# Reading a minibinder interface with a DUF3225 protein

The target was a DUF3225 domain-containing protein from Paraburkholderia sacchari, possibly a single domain of it.

Target sequence: MTQDSSSAEREIARAHYGYAYALDTRDWAQLDAVFDESAQAHYGPGIDLSGREAIVRSIRSFLDHCGPTQHLIGNLDINIQGERANARCYIRAHHLERDSASPKSYEAFGRYESVWLQGPAGWRVTDWTMTVTHEVGSREVLGLRATEA

Starting minibinder: SAEEELLDAQVAYFRATFYYQWLVRQVEQYRRRHGGTSSPEGRELEREAREAKAALERARAALIAAIEAVERAGGEAFVERHVPWERRSLQEQ

Predicted starting complex, target first:
């Protein structure tokens, strides 16, 4: 018996919000409830990650350099077909510089597009694509400034 | 371990790529807004982009070396599971 689509939609929506809260609270273990172990993630040309471990390691590497962050999910659109679903949403990801009295900021505006499969532990992302449409501020907030060779 | 070093190199490569791509856009935006990059601010931005490119090249070389070290240790399956895209992408650059 398949889960009804209303219940599946609620579960997938909660997972999106759980992802955002996990990032903002640095609750990395919560991402095990979002990404399948073998999930693929795509962040643009030359930026593709294979496996949940790589995805979490990369997210963590960016956010460990930040002060307060806020990831807001909006316009969530979920299409369920049996044990597979496609989702899309807007994302606004705001980051403040760490340990500063006058923090700089970085904000990315974009979309997530994702594929979900229902498994024994519930719905999990198997493919996760982020597209940045525009950004404000400085990516240096993410601790990215090149170090001297 | 060689496997841990590969994953660290992957993260470093991703971070260096992300920063360089952003700086390239910053230089392009500055040039459009100001008609060039000959000002002190424009030259500094170009210098930062050159530094980021050099750092990306070093991170790329380190990732290639880390992949090869895992492969020498018999870890071809680990490489295919964790860095299939980077391996193909690096070969095309």
């Amino acid at each position: 018996m398949t889960q009804d689509s209303s219940s599946a939609e609620r579960e997938i929506a909660r997972a999106h919000y759980g992802y955002a809260y996990a990032l903002d609270t640095r609750d990395w273990a919560q991402l095990d409830a979002v990404f399948d172990e073998s999930a693929q993630a795509h962040y643009g040309p030359g930026i593709d990650l294979s496996g949940r471990e790589a995805i979490v390691r990369s997210i963590r590497s960016f956010l460990d350099h930040c002060g307060p962050t806020q990831h807001l999910i909006g316009n969530l659109d979920i299409n369920i077909q049996g044990e597979r679903a496609n989702a899309r949403c807007y994302i606004r990801a705001h980051h403040l510089e760490r340990d500063s009295a006058s923090p700089k900021s970085y904000e990315a505006f974009g979309r997530y597009e994702s594929v979900w499969l229902q498994g024994p532990a519930g719905w999990r992302v198997t493919d996760w694509t982020m597209t940045v449409t525009h950004e404000v501020g400085s990516r240096e907030v993410l601790g990215l400034r090149a170090t001297e060779a | 371990s060689a496997e841990e070093e590969l994953l660290d190199a992957q993260v470093a490569y991703f971070r260096a790529t992300f920063y360089y791509q952003w700086l390239v856009r910053q230089v392009e935006q500055y040039r459009r807004r100001h008609g060039g990059t000959s000002s002190p601010e424009g030259r500094e931005l170009e210098r930062e982009a050159r530094e980021a490119k050099a750092a990306l090249e070093r991170a790329r070389a380190a990732l290639i070396a880390a992949i090869e070290a895992v492969e020498r240790a018999g870890g071809e399956a680990f490489v295919e599971r964790h860095v299939p895209w980077e391996r193909r992408s690096l070969q095309e650059q």

Nothing here was measured: the structures were predicted, and every statement about binding was inferred from them.

## The binder's first helix and its flanking contacts

The first variant, Q21D/P84G, was a poorer predicted binder than the starting design, which served as the reference. Gln21, on binder helix 1, had hydrogen-bonded to the backbone of target Pro45, whereas the shorter aspartate only brushed target Arg139. In binder helix 4, glycine gave up the packing of Pro84 against target Ser50. Either loss could have mattered.

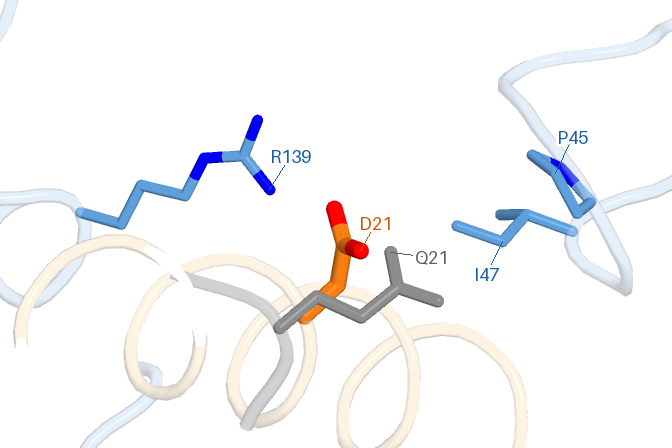
Q21D near target Pro45, Ile47 and Arg139, with the old side chain gray, the new one orange and target residues blue. Throughout, dashed lines are the polar contacts of just the one model drawn; the text follows the consensus of the predictions, so the two can differ.

E4D/F18L/R58N was predicted to bind far worse. On helix 1, Phe18 had lain against target Phe62, Arg139, Leu142 and Leu144. Leucine kept the backbone hydrogen bond to Arg139 but packed only on target Ile47 and Phe62, suggesting that it was too small for this site. Binder Asp4 gained a salt bridge to target Arg57, while position 58, in helix 2, had no stable contact before or after.

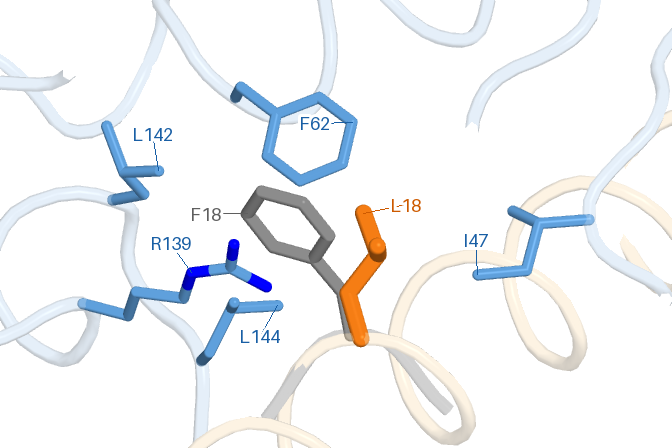
F18L among target Ile47, Phe62, Arg139, Leu142 and Leu144.

With E4F/E86Q, the design came out far behind in the prediction. Phe4 grazed target Arg57 just as the glutamate had, and Gln86, in helix 4, added a hydrogen bond to the backbone of target Asp48. Elsewhere, binder Tyr19 lost its hold on target Glu140, and binder Trp22 left target Ser138. The local changes did not readily explain so large a drop.

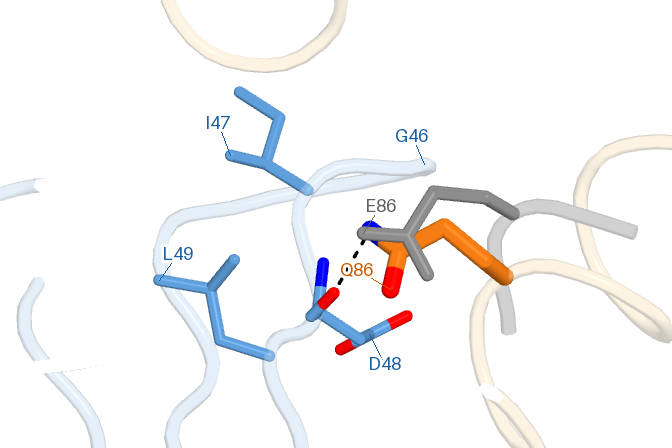
E86Q beside target Gly46, Ile47, Asp48 and Leu49.

V11E/W22Q made a much poorer predicted binder. Val11 had packed on target Arg57, but the glutamate lay against target Ser61 instead. Trp22 had covered target Ser138 and Arg139; glutamine hydrogen-bonded to target Tyr106 and packed on Glu135 and Arg139. Binder Phe18 also lost its contacts with Arg139, so the new polar interactions may have come at the expense of aromatic packing.

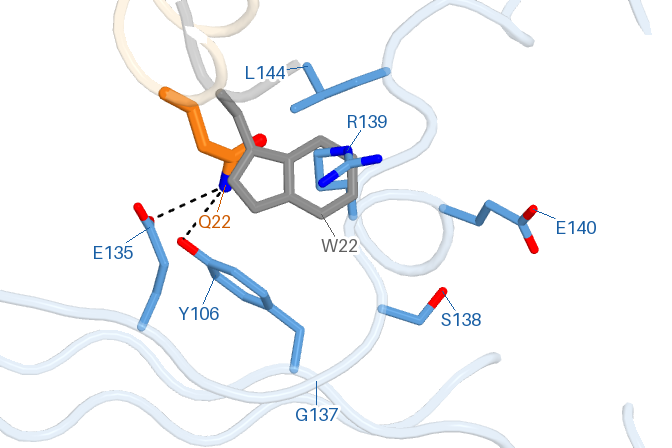
W22Q with target Tyr106, Glu135, Ser138 and Arg139.

## Around target Glu53 and Arg57

Predicted binding was about the same for R58H/H82Y, and the reference stayed. Binder position 58 still had no lasting contact. In helix 3, Tyr82 hydrogen-bonded to target Glu53, which histidine had hardly reached, while binder Glu48 lost its salt bridge to target Arg145. Exposed polar contacts compete with water, which may explain why the exchange mattered little.

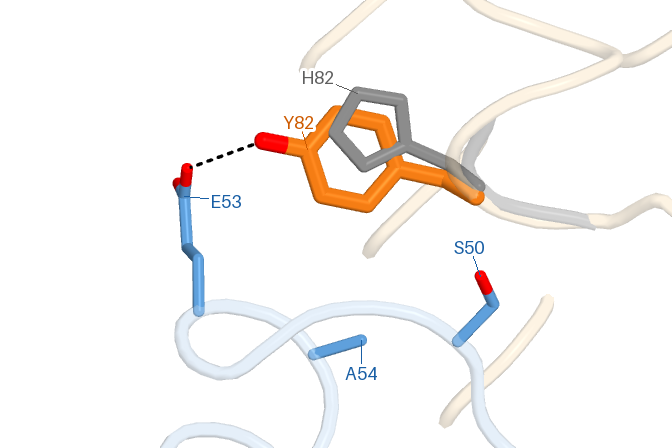
H82Y near target Ser50, Glu53 and Ala54.

E4D/R87K was a better predicted binder and became the reference, so both mutations were carried forward. Near the start of helix 1, Glu4 had only skimmed target Arg57; aspartate formed a salt bridge with it, despite lying near the like-charged target Glu53. Position 87, in helix 4, made no steady contact as either residue. The bridge was the likeliest explanation, although E4D was not tested alone and had not rescued the variant containing F18L.

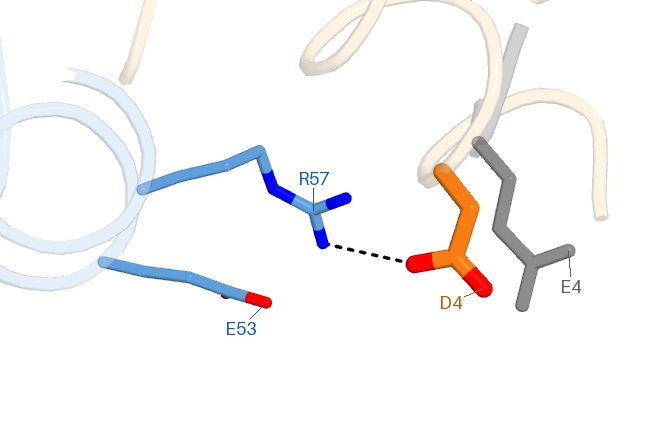
E4D with target Glu53 and Arg57.

## The middle of helix 1

F18Y/A52F was predicted to bind worse than this new reference. Tyr18 retained most of the phenylalanine's contacts but no longer packed on target Leu144, perhaps because a hydroxyl was awkward in these largely nonpolar surroundings. In helix 2, the bulkier Phe52 merely brushed the target from Leu144 to Thr147, adding no firm packing.

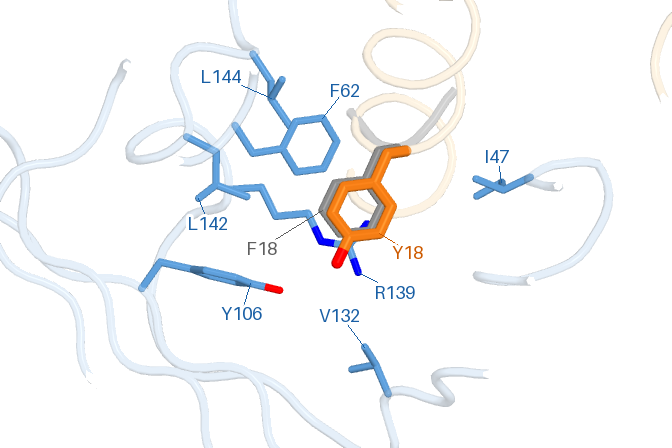
F18Y among target Phe62, Arg139, Leu142 and Leu144.

F14N/W85P came out level in the prediction and was not kept. Phe14 had packed on target Tyr43, Ile47, Leu49, Ser58 and Phe62, and asparagine retained only Ile47. In helix 4, proline abandoned the contact of Trp85 with target Asp48. Binder Phe18 and Pro84 gained packing on Ile47 and Leu49 respectively, which may have compensated. A residue with extensive contacts could thus still be replaceable.

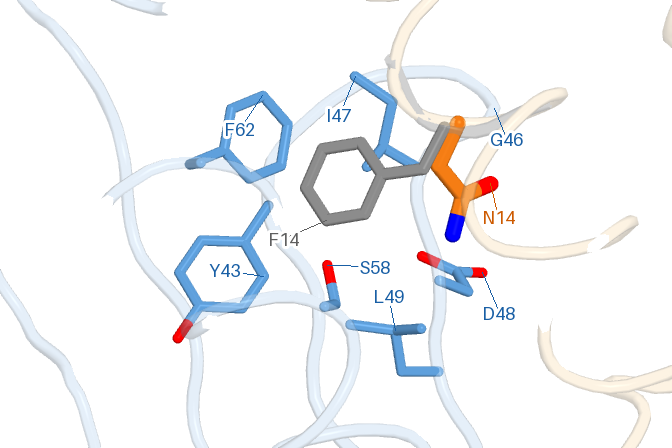
F14N with target Tyr43, Ile47, Leu49, Ser58 and Phe62.

V11L/F14L/R15Y came out far behind in the prediction. The binder could not be placed with confidence, so its new contacts were unknown. In the reference, Val11 had packed on target Arg57 and Ser58, next to the Phe14 patch. Arg15 had hydrogen-bonded to the backbones of target Ser61, Leu142 and Gly143. Tyrosine could hardly reproduce that network, a plausible cause, though the two leucines could also have contributed.

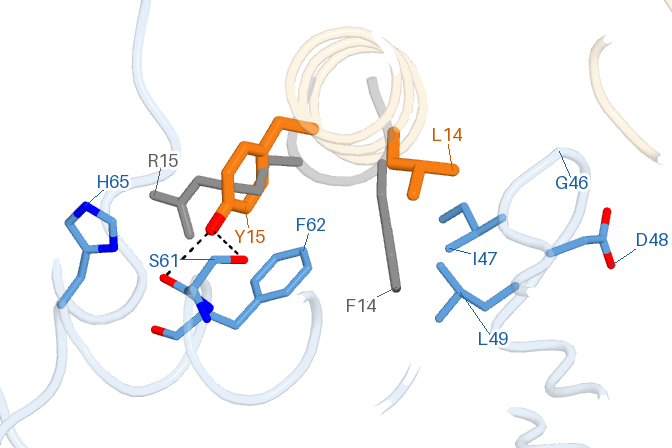
R15Y and F14L near target Ile47, Leu49, Ser61, Phe62 and His65.

## Along the target's Glu135 to Ala146 stretch

F14L/Y19M/W22D gave a poorer predicted binder. Leu14 kept packing only on target Ile47 and Phe62. Met19 stayed against target Leu144 and Arg145 but lost the tyrosine's contacts with Glu140 and Ala146. Asp22 hydrogen-bonded to target Ser138 and the backbone of Arg139, while binder Phe18 stopped packing on that arginine. Since Phe14 had already proved replaceable, the other two rings were the likelier losses.

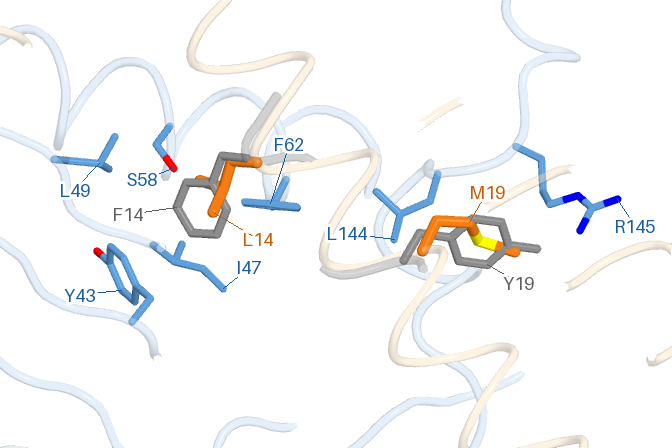
F14L and Y19M with target Ile47, Phe62, Leu144 and Arg145.

## The two ends of the binder

The prediction put D4W/P84Q far behind the reference. Trp4 found no stable partner, removing the salt bridge to target Arg57, and binder Asp8 lost its own bridge to that arginine. Gln84 replaced the proline's packing on target Ser50 with a backbone hydrogen bond. The loss of charge pairing probably contributed, though both replacements of Pro84 had now appeared in poorer designs.

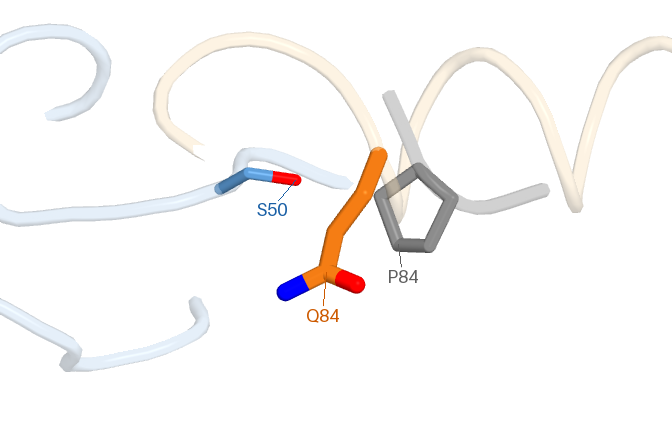
P84Q beside target Ser50.

## Around target Arg139 and Leu142

Y19Q/W22R was predicted to bind much worse. Gln19 packed on target Arg145 and hydrogen-bonded to its backbone, giving up the tyrosine's reach to Glu140, Leu144 and Ala146. Arg22 formed a salt bridge with target Glu135 but left Ser138 and Arg139. Binder Phe18 also lost Arg139 and Leu142, suggesting that the neighboring aromatic residues held this target loop cooperatively.

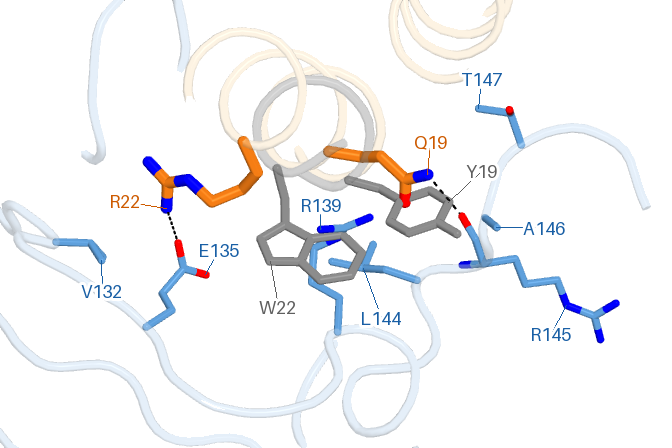
Y19Q and W22R with target Glu135, Arg139, Leu144 and Arg145.

R15Q/F18Y was a far poorer predicted binder. Gln15 kept the hydrogen bond to the backbone of target Ser61 but lost those to Leu142 and Gly143. Tyr18 hydrogen-bonded to target Tyr106 and let go of Arg139, Leu142 and Leu144. Both mutations thus reduced contact with the same loop, and binder Asp4 lost its salt bridge as well.

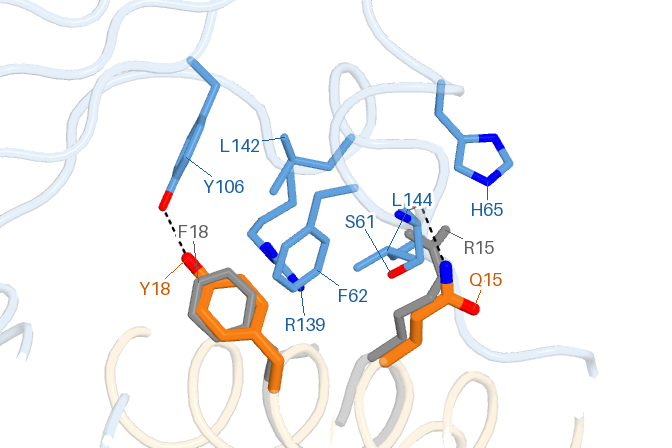
F18Y and R15Q among target Ser61, Phe62, Tyr106, Leu142 and Leu144.

## Target Pro45 to Ile47 and the nearby helix

For L7A/T17N, predicted binding was far worse. On helix 1, Leu7 had packed on target Glu53 and Arg57, and alanine kept only the latter. Binder Asp4 and Asp8 both lost their bridges to Arg57, hinting that leucine had helped position it. Asn17 preserved the threonine's packing on target Ile47 and added a hydrogen bond to the backbone of Gly46, evidently too little to compensate.

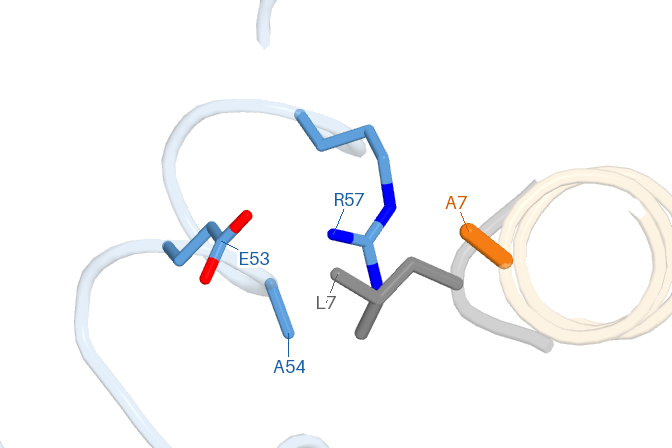
L7A with target Glu53, Ala54 and Arg57.

Q21H/H82Y finished well behind in the prediction, by a large margin. His21 only grazed target Pro45 and Ile47, losing the glutamine's hydrogen bond to the Pro45 backbone. Tyr82 made only glancing contacts this time, and the bridge from binder Asp4 to target Arg57 disappeared. H82Y had been tolerated in an earlier combination, so suspicion fell mainly on Q21H.

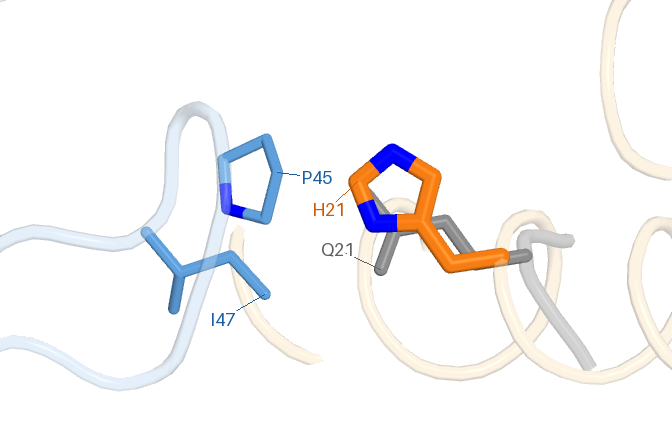
Q21H beside target Pro45 and Ile47.

T17K/R25Q/A52P yielded a much poorer predicted binder. Lys17 kept packing on target Ile47 and added packing and a backbone hydrogen bond at Gly46. Gln25, farther along helix 1, lost the arginine's salt bridge to target Glu135. Pro52 packed on target Ala146, but proline lacks the amide hydrogen that helices rely on and may have strained helix 2. Binder Arg15 and Phe18 both lost contact with target Leu142, and no single cause could be separated out.

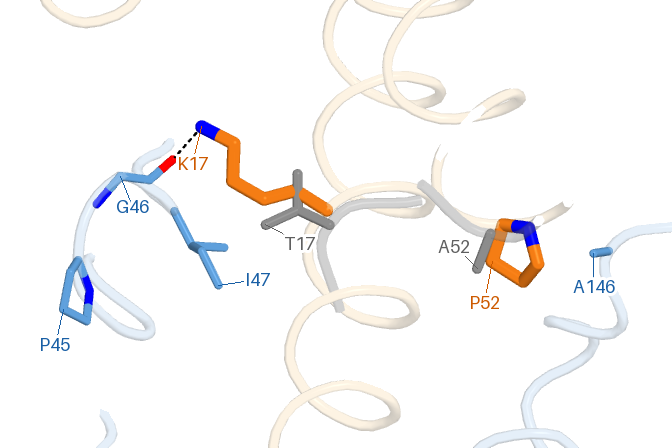
T17K and A52P with target Gly46, Ile47 and Ala146.

V11A/F14N/T17L was predicted to bind better, and all three mutations joined the reference. Ala11 kept the contact with target Arg57 but released Ser58. Asn14 again touched only target Ile47, and Leu17 packed on Gly46 in place of Ile47. Binder Asp4 gained a backbone hydrogen bond with Arg57, Arg15 reached target His65, and Phe18 reached Ile47 while leaving Leu144. Hydrogen bonds from binder Arg15 to target Ser61 and from Tyr19 to target Glu140 were lost. Smaller residues at 11 and 14 may have let the helix settle differently, but the contacts gave no clear explanation.

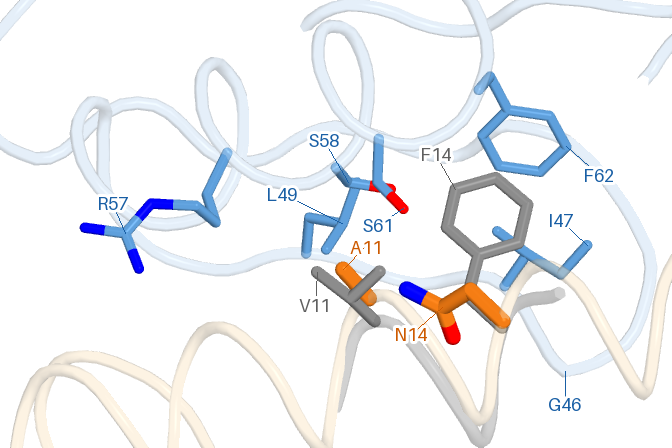
F14N and V11A with target Ile47, Leu49, Arg57, Ser58 and Phe62.

## Around target Glu135

R25K/E51Q left predicted binding essentially unchanged and was not adopted. Lys25, like arginine, formed a salt bridge with target Glu135 while lying near the like-charged Arg139, suggesting that either basic residue could serve. In helix 2, Gln51 hydrogen-bonded to target Glu148, where the glutamate had only brushed Thr147. Binder Tyr19 regained its hydrogen bond to target Glu140, without a net benefit.

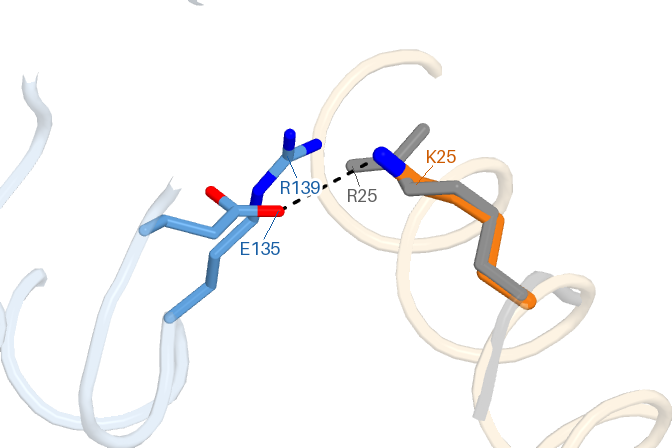
R25K with target Glu135 and Arg139.

## The whole interface

The best design carried E4D/V11A/F14N/T17L/R87K. It was a better predicted binder than the start, and its interface was modelled with confidence.

Final sequence: SAEDELLDAQAAYNRALFYYQWLVRQVEQYRRRHGGTSSPEGRELEREAREAKAALERARAALIAAIEAVERAGGEAFVERHVPWEKRSLQEQ

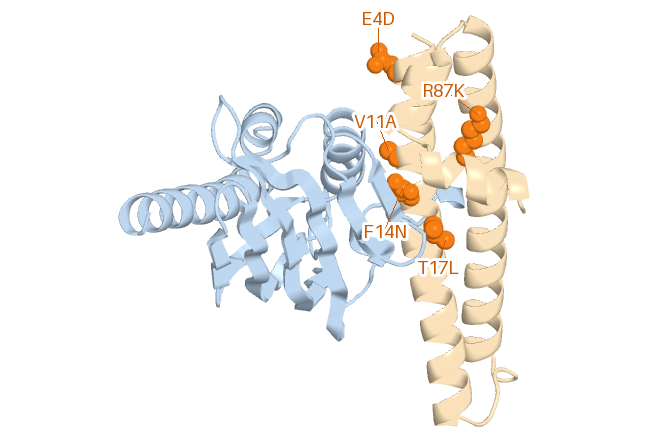
The final complex, with the target pale blue, the binder pale orange and side chains that differ from the start as orange spheres.

The predictions favored an interface carried by binder helix 1, although every mutation was judged in combination with others. At its start, they favored Asp4 and Asp8 pairing with target Arg57, and Leu7 packing alongside. In the middle, they favored Arg15 bonding to the backbones of target Leu142 and Gly143, and Phe18 lying against target Phe62, Arg139 and Leu142. Aromatic Tyr19 and Trp22 covered the target loop around Arg139. At the edges, the favored residues were Gln21 for the backbone of target Pro45, a basic residue at 25 for target Glu135, and Pro84 against target Ser50.

Bulk was not needed everywhere: Ala11, Asn14 and Leu17 were favored as a set. The predictions argued against aromatic residues at binder position 4, trimming Leu7, replacing Arg15 or Phe18, and trading the rings at 19 and 22 for polar side chains. A new hydrogen bond or salt bridge seldom compensated when the existing hold on target Arg57 or the Arg139 loop was disturbed.